The target is the phage gp6-like head-tail connector protein from Candidatus Saccharibacteria.

Target sequence: MNREEKIIKAIHDGRDIADKILKVNTMMALQSLITEIETYSDFVNQEFGDLDEFSEDPLDKYSELTFYCYMALEEKTDHLEYYAEHPEEISQGVSNFLNYLDSRKWL

Starting nanobody, numbered sequentially along the chain: QVQLQESGGGLVQPGGSLRLSCAASGSISSMLLIGWYRQPPGKQREWVATIIKQGQLFYADSVKGRFAISRDNAKNTVYLQMNDLKPEDTAVYYCNALERGDLSWGQGTQVTVSS

Modelled complex:
Amino acid sequence: MNREEKIIKAIHDGRDIADKILKVNTMMALQSLITEIETYSDFVNQEFGDLDEFSEDPLDKYSELTFYCYMALEEKTDHLEYYAEHPEEISQGVSNFLNYLDSRKWL
Amino acid sequence: QVQLQESGGGLVQPGGSLRLSCAASGSISSMLLIGWYRQPPGKQREWVATIIKQGQLFYADSVKGRFAISRDNAKNTVYLQMNDLKPEDTAVYYCNALERGDLSWGQGTQVTVSS
Repeated sequence: MNREEKIIKAIHDGRDIADKILKVNTMMALQSLITEIETYSDFVNQEFGDLDEFSEDPLDKYSELTFYCYMALEEKTDHLEYYAEHPEEISQGVSNFLNYLDSRKWL
Repeated sequence: QVQLQESGGGLVQPGGSLRLSCAASGSISSMLLIGWYRQPPGKQREWVATIIKQGQLFYADSVKGRFAISRDNAKNTVYLQMNDLKPEDTAVYYCNALERGDLSWGQGTQVTVSS
């Protein structure tokens, strides 16, 4: 898989996961989704992740995808009952993840 | 469910330093994320810093360059080193951890920055 294909996959799979986080409304469904999220996070870390403080690789900017994904998951988990009762509300965590994904689709 | 206990809060003058600790009752190496939030007087809880499972570190803009999050997996402890403290850093500081199917919060430790 070349560099461009990795970026396209990261953005596509990220959007798919964001939609799933938005739609889950039970702890059982959330736990099932976590397996997909861990697979996504491993892919992002393997292909784009680097904790080297001196990294100059432009792809390092995609390493934050995992952070935004986990933060969306955390907020959903913390307020699961609320969002189950208010399905029309998009959580700030999911919004932040989607906004970050949009900002990266052209890099 | 993991239990989290914060410590290290206190009263400090502006420009001072404190190190907060978050001791976990179980392994922290498997957490999807673990980090720090704070609740200033009369305000909503706000995010401060996070370590994700893959080891990357993230900070709120208001604390970048002044705070450092770290962990010691052998001691199941996460730290928040706070330097160059300012009155606006006054808050109750909470640690939290997200593992598969569970989100745990500590009870908080007070940090007060005042001359």

All structures and effects described here come from computer predictions of the interface, and none has been confirmed by experiment.

The first mutant is L57K, in the nanobody's CDR2, where the leucine has no consistent contact with the target. It ranks better than the starting design and becomes the parent, the design on which further mutations are made. The lysine stays clear of the target too, so contacts do not explain the gain.

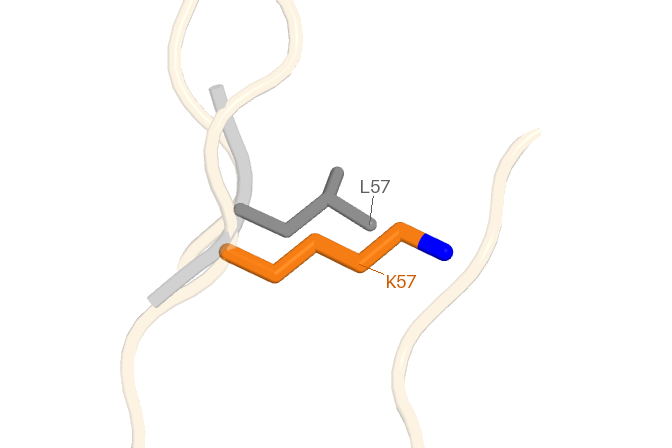
L57K, with no target residue near enough to draw; close-ups show the old side chain in gray, the new one in orange and target residues in blue. The close-ups each come from a single predicted structure, whose polar contacts are dashed; a bond that most other predictions lack is treated as absent in the text.

L32M+G101R changes two loops. In CDR1, L32 rests against the target's E38 and Y70, while G101 in CDR3 only grazes its Q31 and I34. The pair is predicted to be neutral, and the parent stays. Methionine keeps the leucine's contacts and adds target L73. Arginine lies along target M27, Q31 and I34, hydrogen bonding to Q31 and the M27 backbone, but the nanobody's R100 loses its hydrogen bond to target T35. Gains and losses may simply cancel.

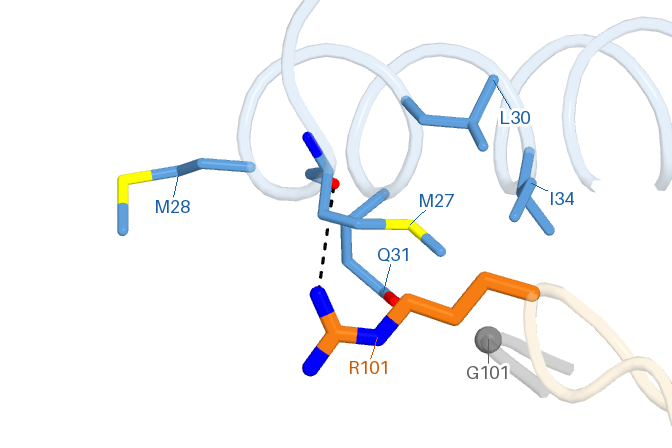
G101R beside target residues M27, M28, L30, Q31 and I34.

L32A shortens that same CDR1 leucine, which spans the target's E38 and Y70. This mutant ranks worse and is dropped. Alanine still meets Y70 but cannot reach E38. Elsewhere, the nanobody's I52 leaves target T66, and its Q54 and R100 lose hydrogen bonds to target Y70 and T35. A longer nonpolar side chain here probably helps seat the neighboring loops.

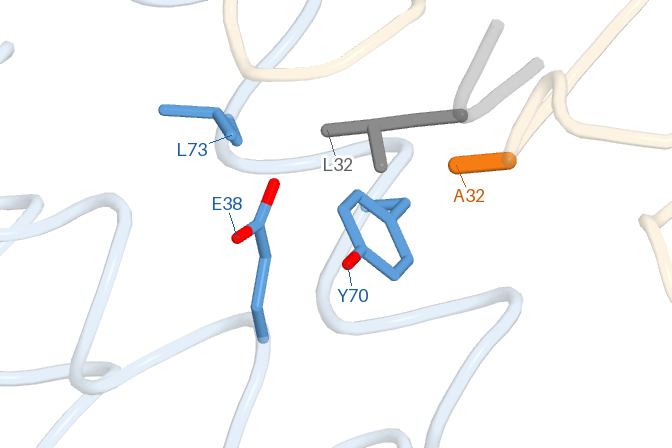
L32A with the target's E38, Y70 and L73.

I52V+F58Y makes two conservative changes in CDR2. I52 nestles among the target's T66, F67 and Y70, and F58 lies against its E64 and F67. Together they are predicted to weaken binding, so neither is kept. Tyrosine preserves the phenylalanine's contacts, whereas valine, one carbon shorter than isoleucine, retains only Y70. The nanobody's Q56 gains a hydrogen bond to target N45, and its Y37 loses packing with target E74. The smaller valine is the likelier culprit, though the pair cannot be separated.

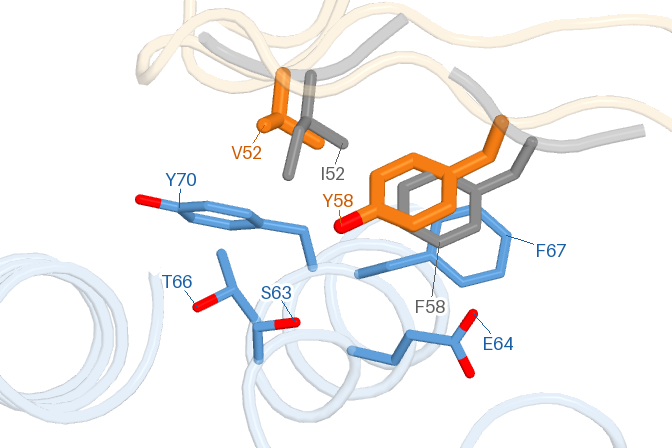
I52V+F58Y near target residues S63, E64, T66, F67 and Y70.

Q54L replaces a CDR2 glutamine that touches the target's N45 and Y70 and hydrogen bonds to the latter. The mutation is predicted to be deleterious and is discarded. Leucine keeps N45 but has no polar group to offer the tyrosine. The nanobody's K53 and R100 pick up polar contacts, yet its L33 loses target M71 and its I52 loses T66 and F67. The glutamine may hold CDR2 where those hydrophobic residues fit best.

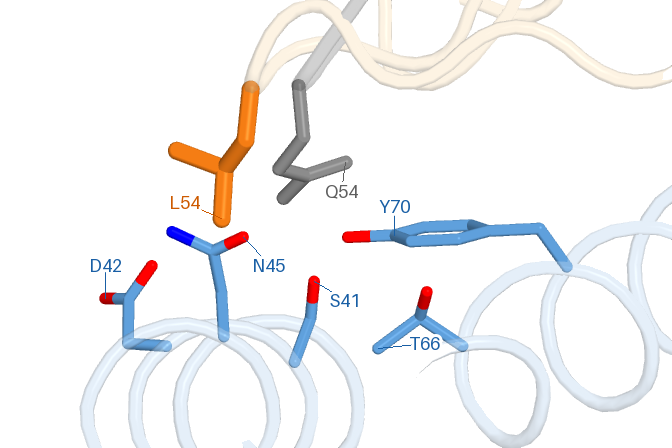
Q54L among the target's S41, D42, N45, T66 and Y70.

R100D reverses a charge in CDR3. The arginine leans on target I34 and E38, hydrogen bonds to T35 and forms a salt bridge with E38. The mutant ranks about level with the parent, which is retained. Aspartate gives up all these interactions and even puts a negative charge near E38. Evidently the arginine's contacts count for little, perhaps because water competes well for polar groups at the edge of an interface.

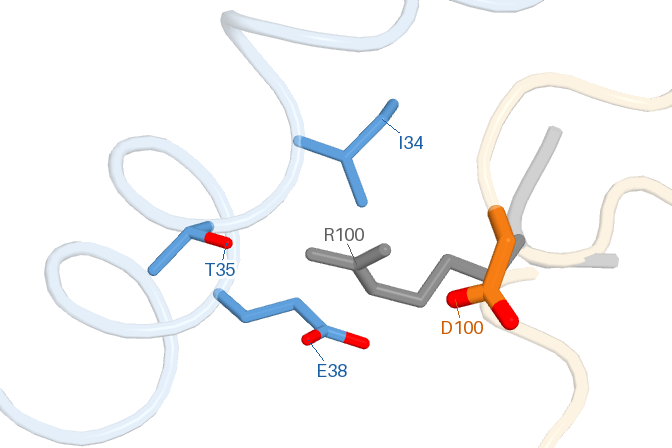
R100D next to target residues I34, T35 and E38.

N96R+L98Q alters two more CDR3 residues: N96 hydrogen bonds to the target's E74, and L98 covers its L73, E74 and T77. The predicted effect is strongly deleterious, and the pair is set aside. The mutant cannot be placed reliably on the target, so there are no new contacts to interpret. A bulky arginine and the loss of a hydrophobic leucine could each contribute.

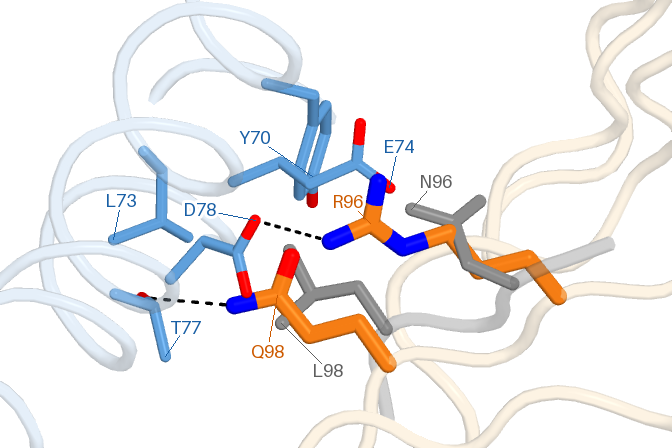
N96R+L98Q with target residues Y70, L73, E74, T77 and D78.

L32D+L98G swaps out two leucines, the one against target E38 and Y70 and the one over L73, E74 and T77. It ranks far worse, leaving the parent in place. Once more, the prediction settles on no trustworthy binding position. Glycine removes a side chain entirely, and aspartate would bring a negative charge toward E38, so both changes are plausible liabilities.

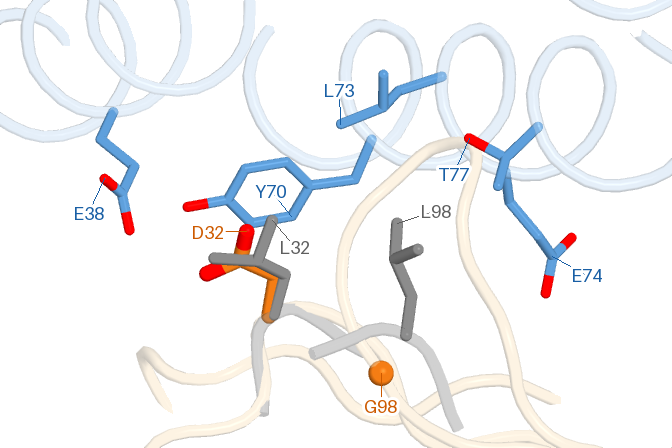
L32D+L98G laid onto the parent's pose, with target residues E38, Y70, L73, E74 and T77.

In L33R+G101Y, the CDR1 leucine being replaced sits against the target's Y70, M71 and E74, while the CDR3 glycine just brushes Q31 and I34. Binding is predicted to weaken greatly, and the mutant is dropped. Arginine keeps the leucine's partners and adds a salt bridge to E74, and tyrosine meets Q31. Some contacts appear elsewhere, but the nanobody's I52 loses target T66 and F67, and its W105 loses packing with target D78. A long, charged side chain in the middle of the interface may disturb the fit, although the tyrosine could share the blame.

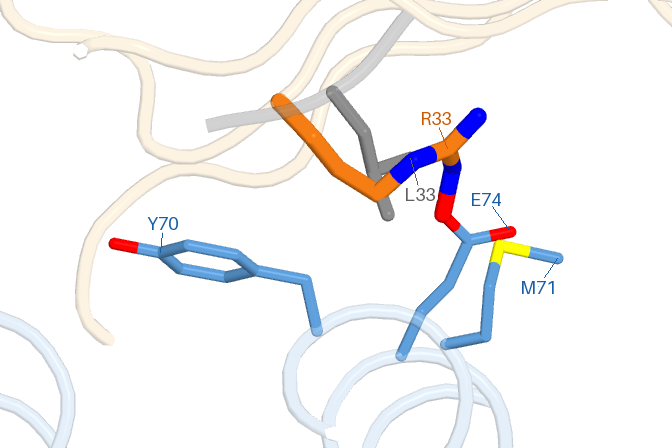
L33R beside the target's Y70, M71 and E74.

L32N+L98K puts an amide in place of the leucine touching target E38 and Y70, and a positive charge in place of the one touching L73, E74 and T77. This combination ranks far below the parent and is not kept. Its position on the target is too uncertain to read contacts from. Lysine might seem a natural partner for E74, but the result suggests that at least one of these sites needs a nonpolar side chain.

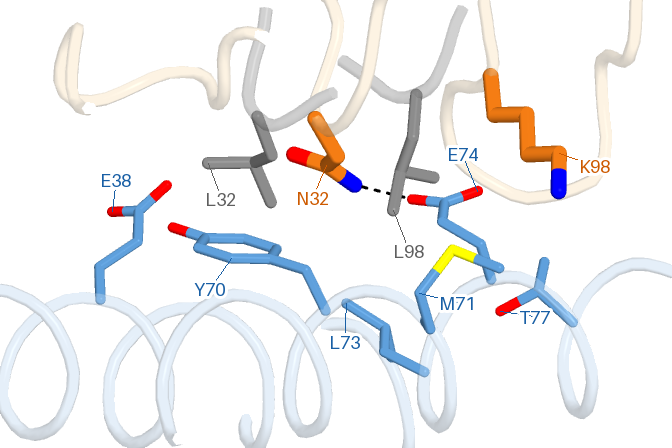
L32N+L98K with target residues E38, Y70, M71, L73, E74 and T77.

Q56K+L103K introduces two lysines. Q56 in CDR2 skims the target's S63, and L103 in CDR3 lies across its E74 and D78. The pair is predicted to be strongly deleterious, so the parent stands. Both lysines find salt bridges, K56 with target D60 and K103 with E74 and D78. Meanwhile the nanobody's L33, Y37 and I52 lose packing with target M71, E74 and F67, respectively. The new charge pairs seem to come at the expense of the central fit.

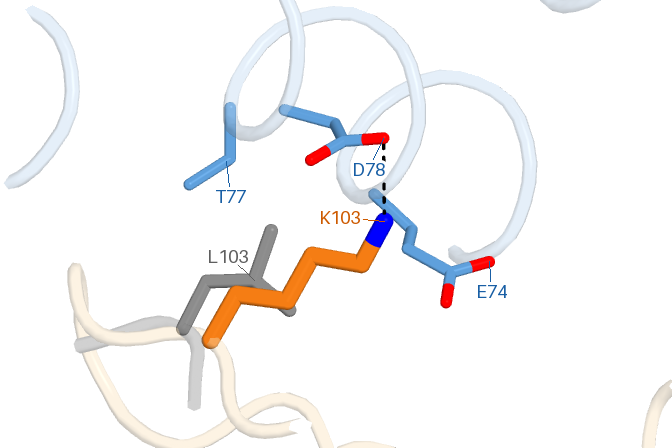
L103K facing target residues E74, T77 and D78.

I52K changes only the CDR2 isoleucine that contacts the target's T66, F67 and Y70. It ranks worse and is not carried forward. Lysine hydrogen bonds to T66 and the backbone of target S63, and still touches F67, but it leaves Y70. The nanobody's Q54 also loses its bond to Y70, and its L33 loses target E74. Taken with the valine mutant, this suggests that the site favors a nonpolar side chain large enough to meet both aromatic rings.

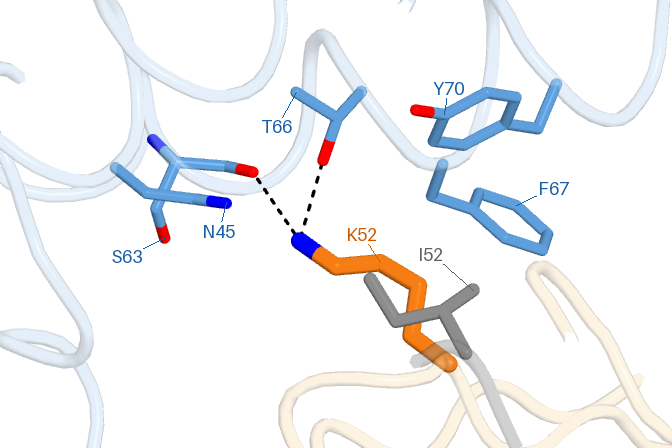
I52K among the target's N45, S63, T66, F67 and Y70.

N96R+L103R places arginines where the asparagine hydrogen bonds to target E74 and the leucine rests on E74 and D78. It is predicted to weaken binding sharply and is discarded. R96 forms salt bridges with both acids and R103 with D78, but the nanobody's L33 and W47 lose target M71, and its Y37 loses packing with E74. Making room for the large side chains probably pushes the nanobody away from the methionine.

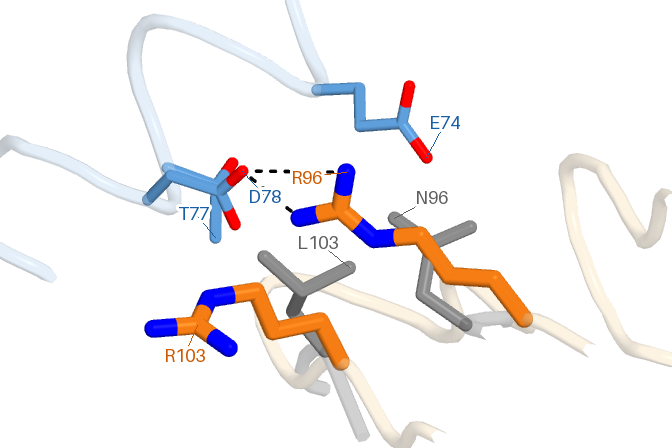
L103R+N96R with target residues E74, T77 and D78.

T50I+L103F enlarges two side chains without adding charge. T50 in CDR2 touches the target's F67, and L103 meets its E74 and D78. The mutant ranks much worse, and the parent remains. Isoleucine adds target M71, phenylalanine keeps the leucine's partners, and the nanobody's K53 and Q54 gain contacts. However, its L33, Y37 and I52 lose the same packing as in Q56K+L103K. Extra bulk at either site may be enough to shift a snug interface.

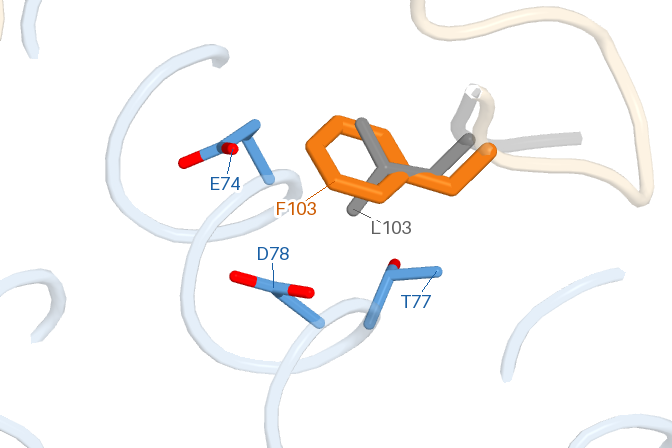
L103F against the target's E74, T77 and D78.

N96L+L103K returns to the asparagine bonded to target E74 and the leucine over E74 and D78. The prediction is strongly deleterious, and neither mutation is kept. K103 again forms salt bridges with both acids, while L96 hardly reaches E74. Despite gains elsewhere, the nanobody's Y37 loses its hydrogen bond to E74, and its L33 loses both E74 and target M71. The glutamate appears better served by the parent's compact, neutral hydrogen bond donors.

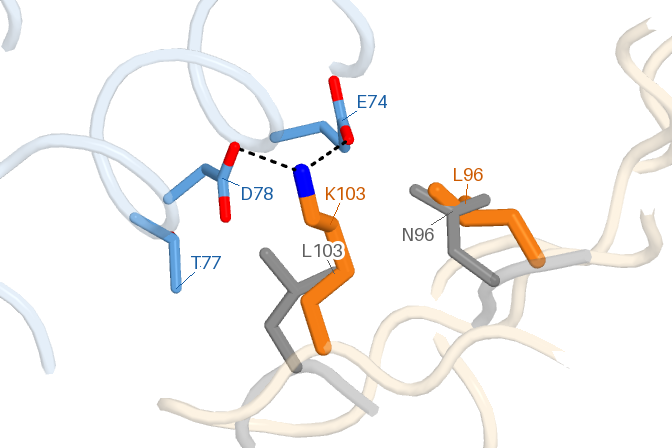
L103K+N96L near target residues E74, T77 and D78.

R100G+G101P rewrites adjacent CDR3 positions. R100 contacts the target's I34, T35 and E38, salt bridge included, and G101 makes only glancing contact with Q31 and I34. The pair is predicted to be beneficial and becomes the new parent, carrying L57K with it. G100 only skims target I34 and L73, but P101 settles against M27, L30, Q31 and I34. Proline's compact, nonpolar ring suits this largely hydrophobic patch, and a flexible glycine next door may let the loop turn toward it. Neither change is tested alone, so they share the credit.

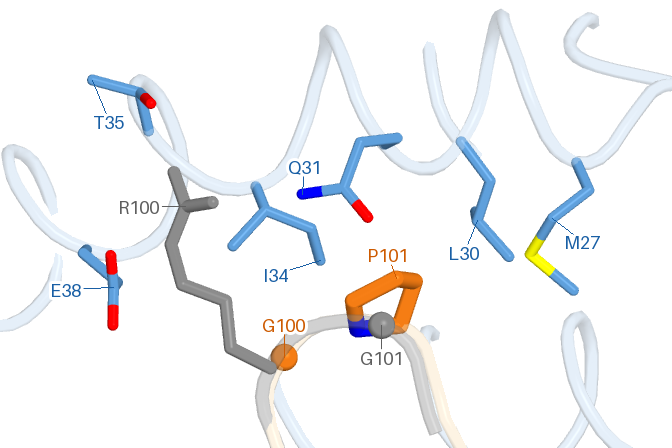
R100G+G101P with target residues M27, L30, Q31, I34, T35 and E38.

L98N is made on this new parent, in which the leucine lies against the target's L73 and E74. It ranks far worse and is dropped. Asparagine loses L73 and scarcely meets E74, while the nanobody's P101 loses target I34 and its Q54 loses packing with target Y70. This mutant isolates position 98, and since asparagine is close to leucine in size, it points to a need for hydrophobic character. That would also fit the earlier pairs containing glutamine, glycine or lysine here.

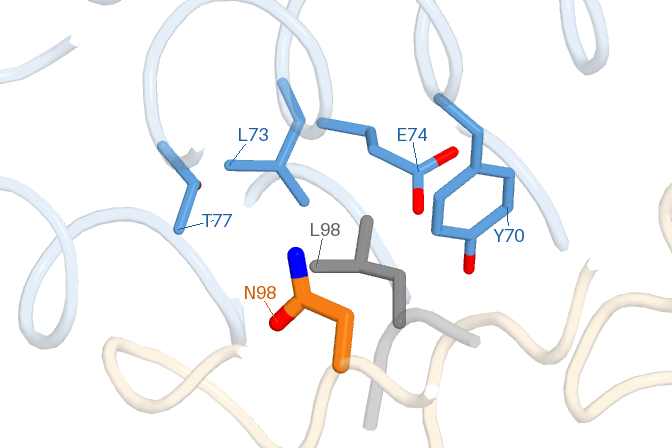
L98N beside the target's Y70, L73, E74 and T77.

I52V+L98V trims two hydrophobic residues, the isoleucine against target T66, F67 and Y70 and the leucine against L73 and E74. A large loss of binding is predicted, so the parent is unchanged. V52 keeps only Y70 and V98 only E74. The nanobody's Q54 trades target Y70 for hydrogen bonds to S41 and D42, and its L33 loses target M71. Being nonpolar is apparently not enough without sufficient reach, though the two valines' effects cannot be separated.

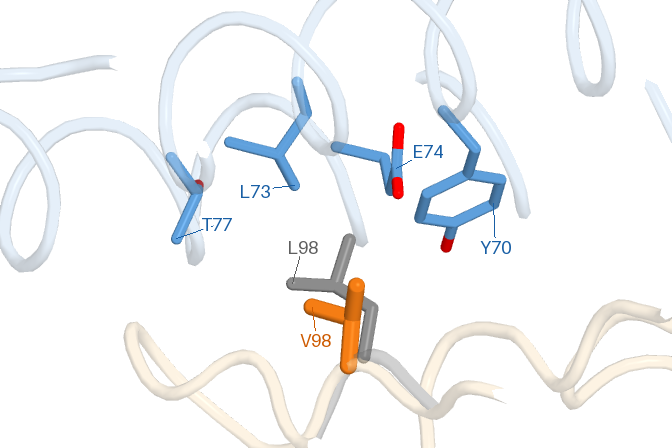
L98V with target residues Y70, L73, E74 and T77.

The best design overall is L57K+R100G+G101P, which ranks far better than the starting nanobody and has a confidently predicted interface.

Its sequence: QVQLQESGGGLVQPGGSLRLSCAASGSISSMLLIGWYRQPPGKQREWVATIIKQGQKFYADSVKGRFAISRDNAKNTVYLQMNDLKPEDTAVYYCNALEGPDLSWGQGTQVTVSS

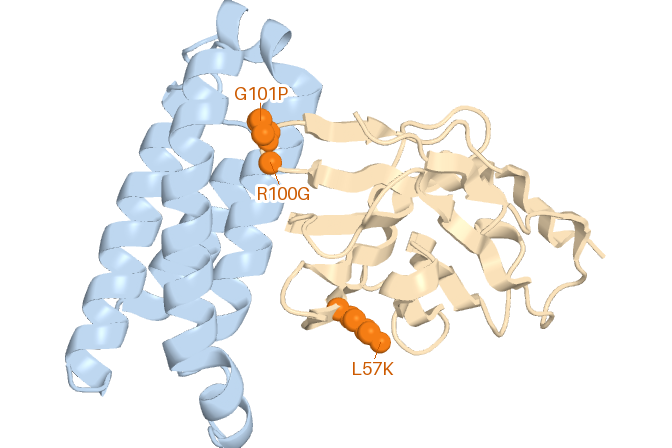
The final complex, with the target in pale blue, the nanobody in pale orange and the side chains that differ from the start as orange spheres.

For this target, the predictions favor close hydrophobic packing along the helical surface formed by F67, Y70, M71 and L73. The nanobody supplies it through L32, L33, W47, I52, F58 and L98. Single mutations make the clearest case for a long nonpolar side chain at 32, isoleucine at 52 and leucine at 98. Among the polar contacts, the favored arrangement has the nanobody's Q54 hydrogen bonding to target Y70, and its Y37 and N96 to target E74, with L103 and W105 alongside target D78.

There is room for change at the margins. Lysine is favored at nanobody position 57 without touching the target. The salt bridge at 100 is dispensable, and glycine there with proline at 101 brings CDR3 onto the target's M27, L30, Q31 and I34.

The predictions argue against shrinking the central hydrophobic residues or making them polar, and against adding bulk at both 50 and 103. They also discourage chasing the target's E74 and D78 with lysine or arginine. Every mutant that adds such a salt bridge ranks far worse and loses packing elsewhere, although each also carries a second mutation.